A tyrosine on a strand near the target's C-terminus stood out in the starting complex, where framework, CDR2 and CDR3 residues of a nanobody all converged on its ring. The target was a DUF424 domain-containing protein from Candidatus Micrarchaeota. All structures here were modeled, so every binding effect is a prediction and none a measurement.

Target sequence: MSLYLKVHENKEGRVIAVCDGDLIGKVLTDGNAHMDLDRYRGFYVGKEVEDGEVKKELTTFSSINMVGKHAVGIALEMGLANKQDVMYIKNIPYIQIYKI

Starting nanobody: EVQLQASGGGFVQPGGSLRLSCAASGYDSSNNAVGWFRQAPGKEREFVSAIKGGKSTTTYYADSVKGRFTISRDNSKNTVYLQMNSLRAEDTATYYCAPAWLGWIAIYLNVEDYWGQGTQVTVSS

Co-folded model of the target and the binder:
């Protein structure tokens, strides 16, 4: 199961973007929400990585943006988010954490 | 289709207050995160505040506005508010609201056509 990871750095800090590989190129909608992982794939597609590299990057960040069961599962395992904070679109979990 | 429309901007003196509104359609703000973003002339768009969806009351603020701005939600109107107090000249900007997921994406990918008209806030020194 592949993961994509991209680290964004600017004056706002460090944002870690992670997405399950099988979601890239999809447009997710469920009537009340819309997530275009095709148009905006460039936010997530840096490099294809394994869990360990994602965990390493998640030790320092200003914000995280994660989409998919595998990606979100890593954040939950690490205690960076509670299950109650996980949001869903078409039963696909996603999270956003703003450390500031 | 998803539309989040910011309104309520205006002209105010330093130390004054304004309340912005973000009316959502096609986007359930009670279950999905909404963010406020702003752009001053000649500067990059930046994050201001966000509120999580669901039963959580978790809110986020940029350091530059913490203690002065308050984000809130009225689920009966599918509307998110930004109460801005103790306004300063550096708060002058066009303010936008957006699905929080997309707002960061639009900033980092420099997606200029994502941002709608926004609402202008001008703090005159």
């Amino acid at each position: 199961m592949s993961l994509y990871l991209k680290v964004h750095e600017n004056k706002e800090g460090r944002v870690i973007a992670v997405c399950d590989g099988d979601l890239i190129g999809k447009v997710l909608t469920d009537g009340n929400a819309h997530m275009d992982l095709d148009r905006y794939r460039g936010f997530y597609v840096g490099k294809e990585v394994e869990d360990g590299e994602v965990k390493k990057e998640l030790t320092t960040f200003s914000s995280i943006n994660m989409v998919g069961k595998h990606a979100v599962g890593i954040a939950l395992e690490m205690g960076l988010a509670n299950k109650q904070d996980v949001m869903y679109i078409k039963n696909i979990p996603y999270i956003q954490i703003y450390k500031i | 289709e998803v539309q989040l429309q910011a309104s309520g901007g205006g002209f105010v003196q330093p130390g004054g207050s304004l309340r912005l509104s973000c009316a959502a359609s096609g986007y359930d703000s009670s279950n999905n995160a909404v963010g406020w973003f702003r752009q001053a002339p000649g500067k990059e768009r930046e994050f201001v505040s966000a509120i999580k969806g669901g039963k959580s009351t978790t809110t986020y603020y940029a350091d530059s506005v913490k203690g002065r701005f308050t984000i809130s939600r009225d689920n009966s109107k599918n509307t998110v508010y930004l109460q801005m107090n103790s306004l300063r000249a550096e708060d002058t900007a066009t303010y936008y609201c957006a699905p929080a997921w997309l707002g960061w994406i639009a900033i980092y990918l420099n997606v200029e056509d994502y941002w709608g008209q926004g609402t202008q806030v001008t703090v005159s020194s």

Numbering ran sequentially along each chain, without an antibody scheme. That tyrosine was target Y98. Elsewhere, CDR3 covered target Y40 and F43, CDR2 met target D85, and CDR1 reached target N32, M87 and Y94. Each candidate was built on and compared with the incumbent, the best design so far.

For the binder carrying D28I+W101S, predicted association was disfavored relative to the starting design. No reliable complex emerged. Binder D28 had shared a backbone hydrogen bond with target N32, while W101 had rested against target M35, D36 and Y40 and bonded to Y44. Serine probably left that space underfilled, though either substitution could have contributed.

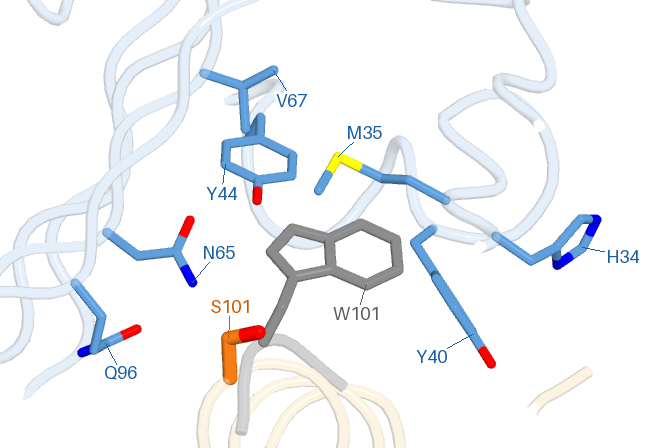
W101S is shown with the old side chain gray, the new one orange, and target residues including M35, Y40 and Y44 blue. Throughout, dashed lines are the polar contacts of just the one model drawn; the discussion ignores those that don't recur across predictions.

Flag on Y108D+D113S: predicted affinity loss. The binder could not be placed with confidence. Its Y108 had lain against target H8, N10, V15 and F43, and its D113 had formed a salt bridge with target R39. Aspartate was presumably a poor replacement for a ring, and serine could not supply the charge.

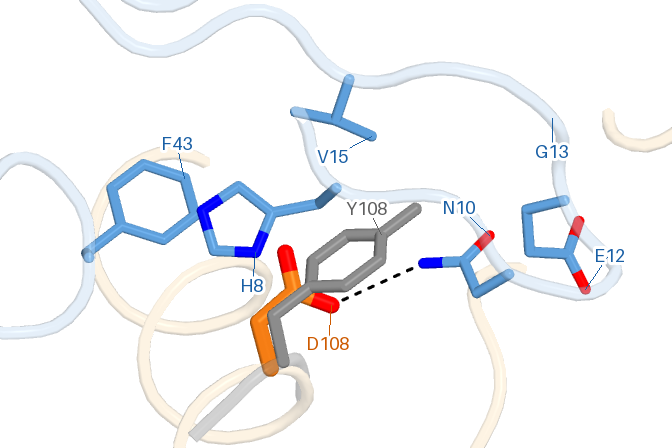
Y108D is shown with target H8, N10, V15 and F43.

The entry for Y27F+N32M read: predicted binding about on par with the incumbent. Binder F27 settled against target N32, while M32 gave up a hydrogen bond to target Y94. The backbone bond to target N32 passed from binder D28 to G26, and binder A100 gained one to target Q96. These exchanges may have canceled out; neither substitution was kept.

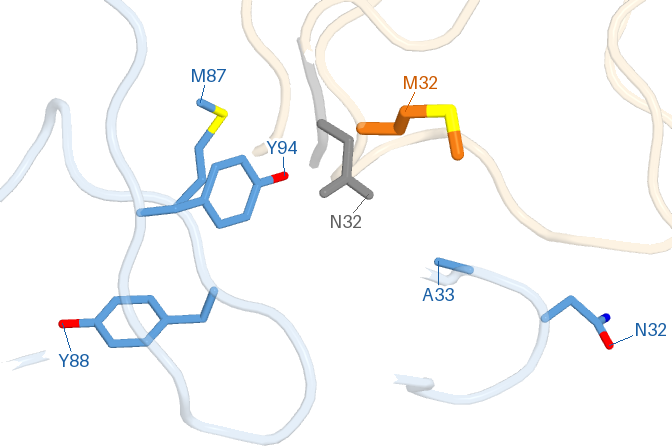
Binder N32M is shown beside target N32, A33 and Y94.

Summed up briefly, the prediction for K52L+W101I was far better. Binder L52 gave up lysine's salt bridge with target D85 but lay against D85 and M87. Binder I101 left target D36, Y40 and Y44, kept M35 and the backbone bond to Q96, and fitted against N65 and Q96. Binder S56 also gained a backbone hydrogen bond with target Q84. Compact nonpolar side chains may have let the loops seat more closely, though neither substitution could be credited alone. This became the incumbent.

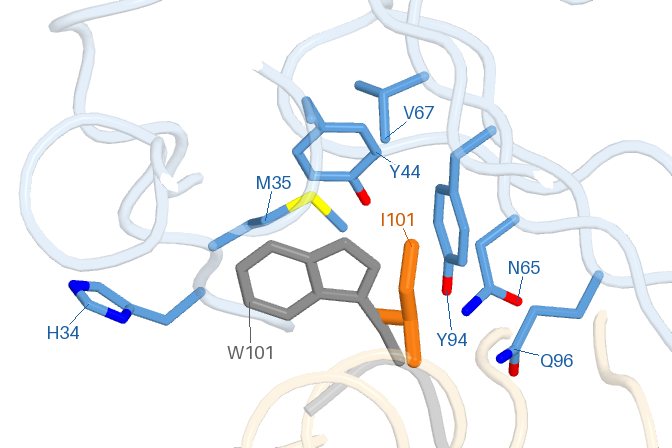
W101I is shown among target M35, Y44, N65 and Q96.

Introducing G26S+L109V decreased predicted affinity, and the incumbent stayed. Binder position 26 remained peripheral. Binder L109 had spanned target Y40, G42 and F43, whereas valine reached only F43, suggesting that leucine's length mattered on this aromatic surface. The backbone bonds from binder D28 and S56 also disappeared.

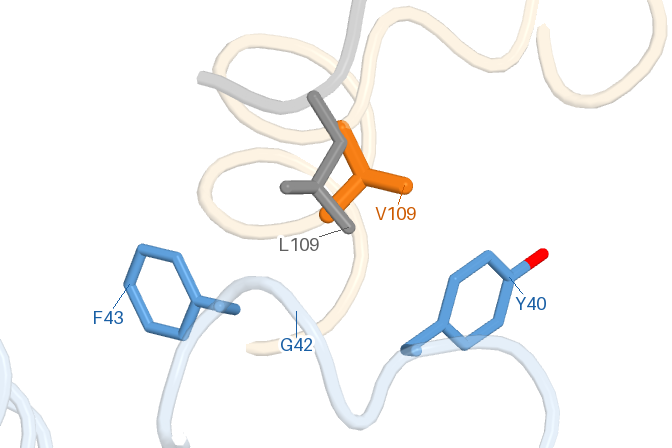
L109V is shown against target Y40, G42 and F43.

With N31V+S56Q, modeled association was disfavored relative to the incumbent. Binder N31 had only grazed target M87, and valine found no steady partner. Binder S56 had hydrogen-bonded to target D85 and the Q84 backbone; glutamine merely leaned on Q84. Although polar, it may have been too long to reproduce serine's geometry.

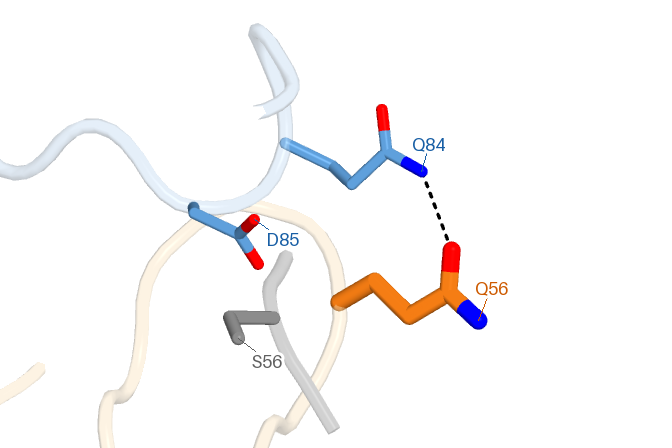
S56Q is shown beside target Q84 and D85.

Flag on L52R+W104H: large predicted affinity loss. No dependable pose was available to explain it. Binder L52 had contacted target D85 and M87, and W104 had covered target V15 and Y98, hydrogen-bonding to the latter. Histidine's smaller, more polar ring plausibly filled that space poorly, and restoring a positive charge at 52 did not rescue the pair.

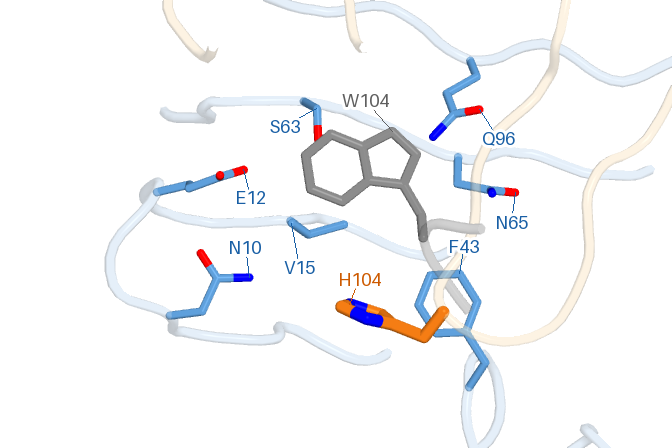
W104H is shown with target E12, V15, F43 and N65.

The entry for A33S+A100D read: binder predicted tighter than the incumbent. Binder S33 kept alanine's contact with target M87. Where A100 had hardly reached the target, D100 pressed against target Q96 and hydrogen-bonded to Y98, whose hydroxyl is a natural partner for a carboxylate. Binder K55 gained a backbone bond with target Q84, while T58 lost its bond to target D85. The aspartate offered the clearer explanation, but was not tested alone. Both substitutions were carried forward.

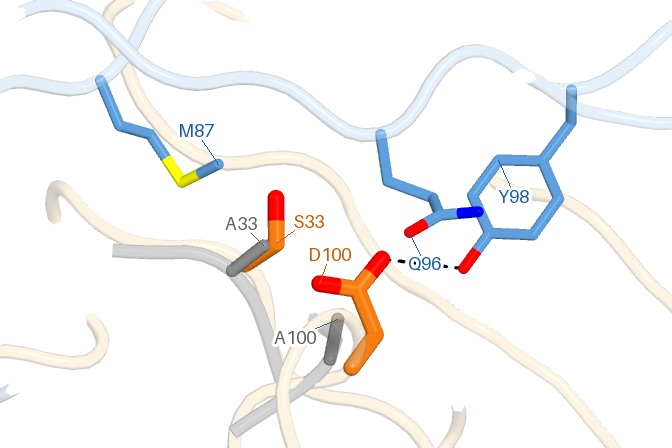
A100D and A33S are shown with target M87, Q96 and Y98.

In short, N31Y+I105N was computed to be far worse. The model gave no trustworthy placement. Binder N31 had been marginal, but I105 had nestled among target Y40, F43 and Y44. Putting a polar amide among those rings seemed the likelier cause, since burying it means shedding water without assured replacement bonds.

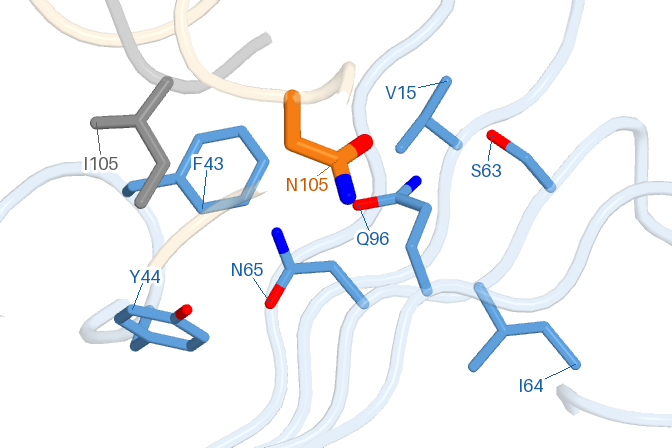
I105N, laid onto the earlier design's pose, is shown near target V15, F43 and Y44.

Introducing S33A+S56I sharply decreased predicted affinity. Binder position 33, returned to alanine, still touched target M87. Binder I56 lost serine's hydrogen bonds to target Q84 and D85, and L52 slipped off target Y98. A branched side chain without a hydroxyl probably suited this polar edge badly, although the reversion may also have cost something.

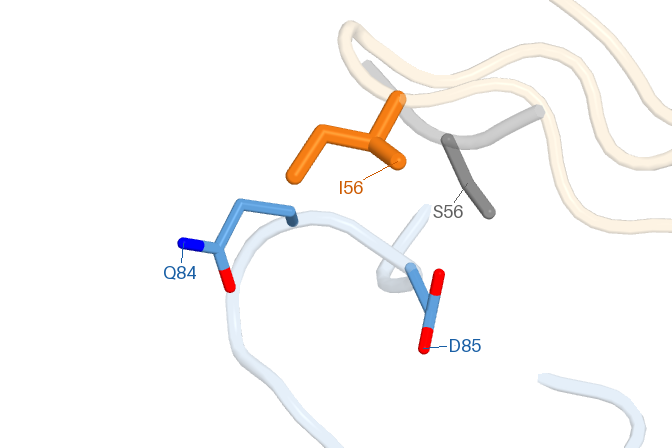
S56I is shown next to target Q84 and D85.

For the binder carrying N32V+A50R, predicted association was strongly disfavored. Valine removed the hydrogen bonds from binder N32 to target Y94 and the target N32 backbone, and binder D28 lost its hold as well. Binder R50 retained target Y98 and added a bond to the target Q96 backbone. That addition apparently failed to offset the disturbance in CDR1, or brought crowding of its own.

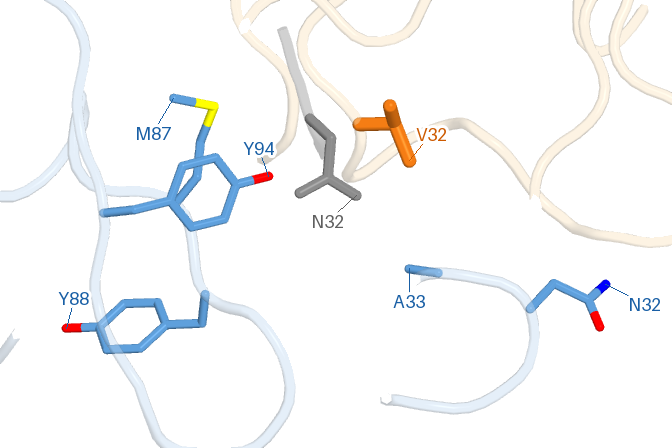
Binder N32V is shown with target N32, A33 and Y94.

Flag on S33D+S56R: large predicted drop in affinity. Binder R56 formed a salt bridge with target D85 but surrendered serine's hydrogen bonds, including the backbone pairing with target Q84. Binder D33 stayed against target M87, placing a charge beside a nonpolar side chain. Either change could have outweighed the new ion pair.

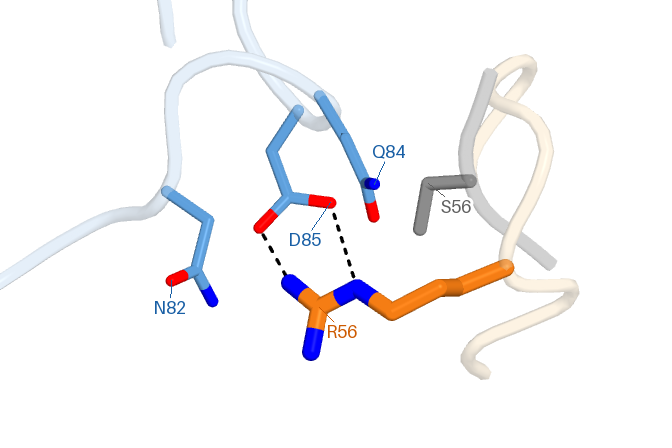
S56R is shown near target N82, Q84 and D85.

The entry for Y27F+K55T read: binder predicted looser than the incumbent. Binder F27 no longer rested on target A33, T55 lost the backbone bond with target Q84, and D28 detached from target N32. Threonine branches close to the main chain and may have changed the loop's shape, which is one way a side chain can undo a backbone bond.

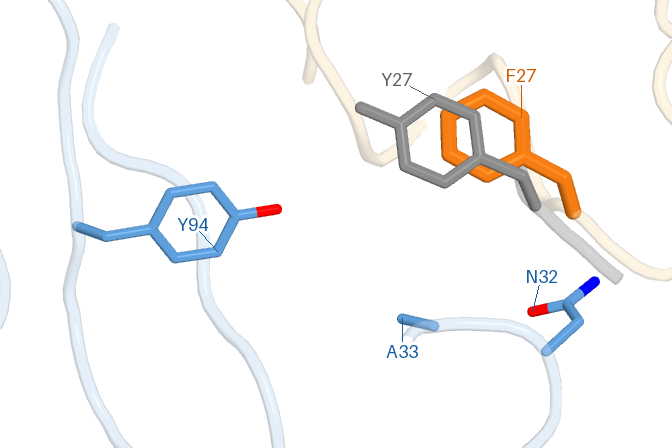
Y27F is shown beside target N32, A33 and Y94.

The short verdict on L52Y+S56L was far worse, as modeled. Binder Y52 kept target D85 and Y98 and added a hydrogen bond to the target Q96 backbone, but L56 only brushed target Q84. The pose shifted and CDR1 contacts fell away, consistent with too much bulk in CDR2 or with the loss of serine's bonds.

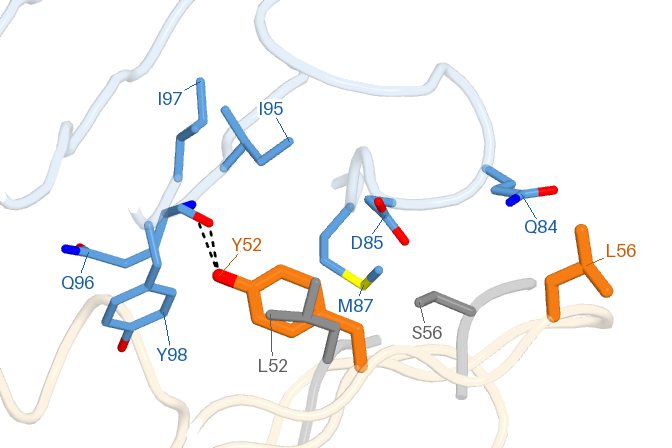
L52Y and S56L are shown with target Q84, D85, Q96 and Y98.

Introducing Y108F+Y114I increased predicted affinity. Binder F108 lost the hydrogen bond to target N10 yet kept the ring's contacts with target H8, N10, V15 and F43. Binder W104 gained target V15, I105 lost target Y44, and position 114 remained at the fringe of target Y40. The hydroxyl at 108 thus seemed dispensable, but the contacts did not clearly explain the gain. The pair joined the incumbent.

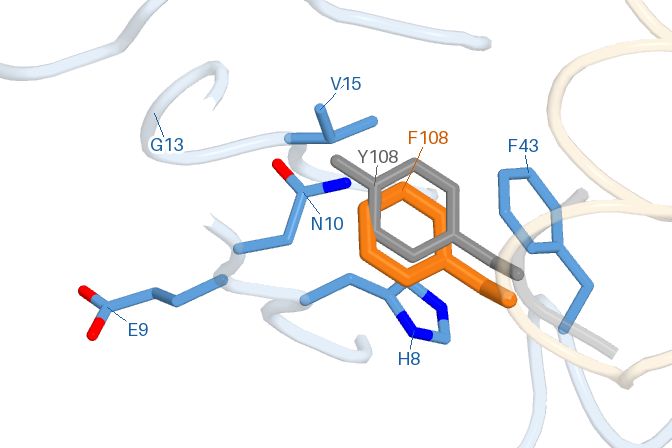
Y108F is shown among target H8, N10, V15 and F43.

With N32Y+D100L, computed association was disfavored relative to the new incumbent. Binder Y32 kept a bond to the target N32 backbone and touched target A33, but lost the bond to target Y94. Binder L100 lay against target Q96 and Y98 without aspartate's hydrogen bond. Extra nonpolar contact apparently did not make up for these polar links, and binder Y27 and D28 lost contacts too.

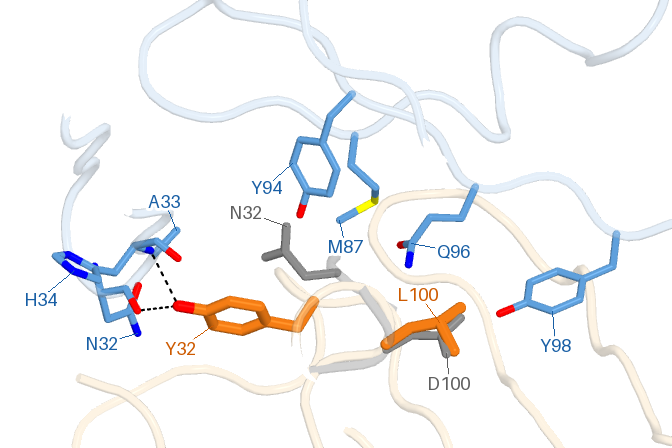
Binder N32Y and D100L are shown with target N32, Y94, Q96 and Y98.

Flag on L52Y+S56I: predicted affinity loss. Binder L52 had by now only skimmed the target, and tyrosine engaged target D85, Y98 and the Q96 backbone. Binder I56 touched target Q84 without serine's hydrogen bonds, and CDR1 contacts again dropped out. As before, the tyrosine's additions seemed insufficient to cover those losses.

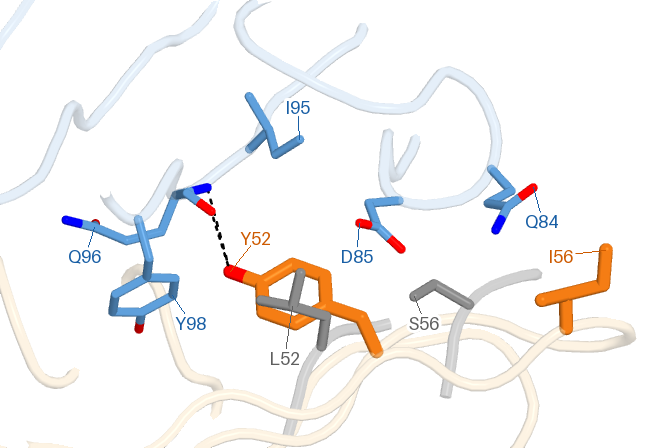
L52Y and S56I are shown near target Q84, D85, Q96 and Y98.

The entry for G53V+T58Y read: binder expected to be looser than the incumbent. Binder V53 stayed marginal, whereas Y58 lay against target D85 and hydrogen-bonded to it. These local contacts did not explain the decline. Binder D28 and N32 lost their bonds to the target N32 backbone, though G26 gained one to that residue; replacing a flexible glycine may have altered how the loops sat.

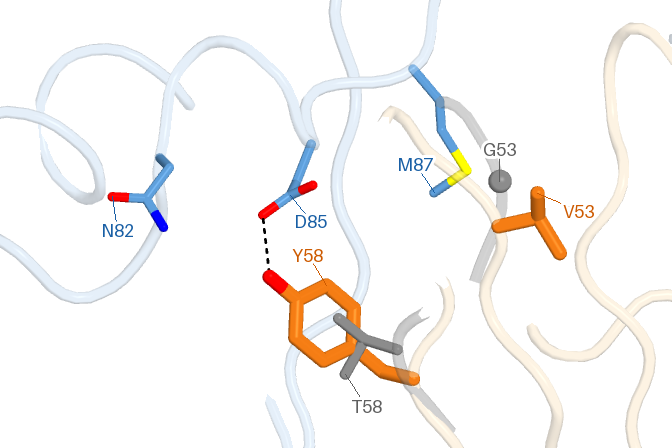
T58Y and G53V are shown with target N82, D85 and M87.

Put briefly, the prediction for I101P+V111D was far worse. Binder P101 traded target M35 for N65. Binder D111 exchanged valine's nonpolar contact with target Y40 for a hydrogen bond to it and a salt bridge with target R39, while Y27 and D28 lost contacts. Proline's constrained backbone, or the cost of desolvating aspartate, may have outweighed the new bonds.

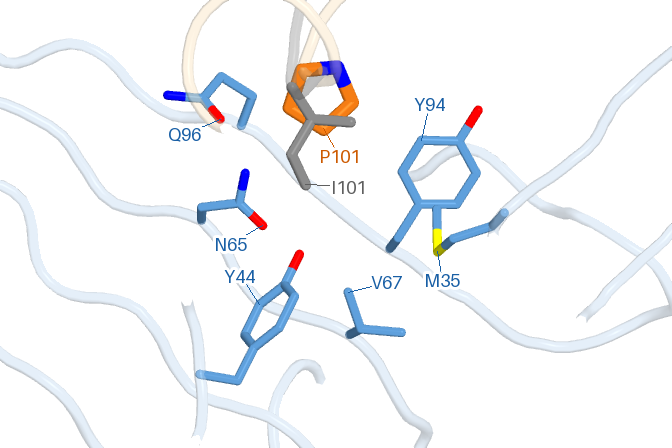
I101P is shown among target M35, N65 and Q96.

The best design overall was the incumbent carrying A33S+K52L+A100D+W101I+Y108F+Y114I. It was predicted to bind far better than the start, with a confidently modeled interface.

Final nanobody: EVQLQASGGGFVQPGGSLRLSCAASGYDSSNNSVGWFRQAPGKEREFVSAILGGKSTTTYYADSVKGRFTISRDNSKNTVYLQMNSLRAEDTATYYCAPDILGWIAIFLNVEDIWGQGTQVTVSS

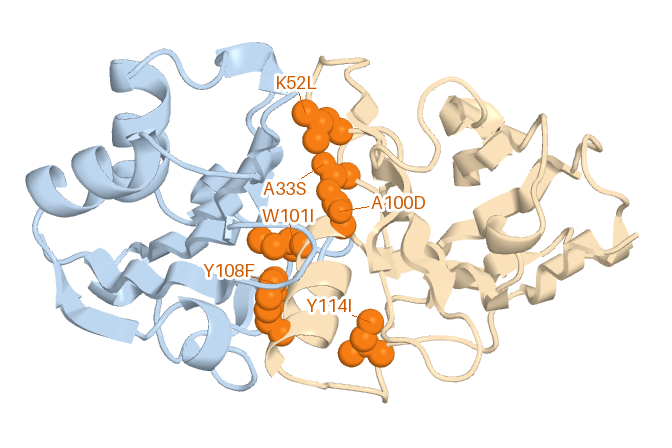
The whole final complex is shown with the target pale blue, the binder pale orange, and side chains that differ from the start as orange spheres.

The predictions favored a largely nonpolar CDR3: I105, L109 and V111 over the target's Y40 and F43 surface, compact I101 against target M35 and Q96, F108 beside target H8 and V15, and W104 reaching from target V15 to Y98. Around target Y98, they favored contact from binder F47, A50 and Y60, with hydrogen bonds from D100 and W104. Binder D113 retained its salt bridge with target R39.

In the other loops, the favored design paired L52 with small polar residues. Binder S56 held target Q84 and D85, K55 added backbone pairing, and binder D28 and N32 held the target N32 backbone, the latter also bonding to target Y94. Every candidate replacing S56 fared worse. Loss of the D28 backbone bond accompanied many declines, but also a neutral result.

The predictions disfavored candidates with small or polar replacements for CDR3's hydrophobic residues, proline at 101, or more bulk at 56, and a new salt bridge or hydrogen bond often failed to compensate for disrupted contacts. Because substitutions always came in pairs, each preference at a single position remained an inference.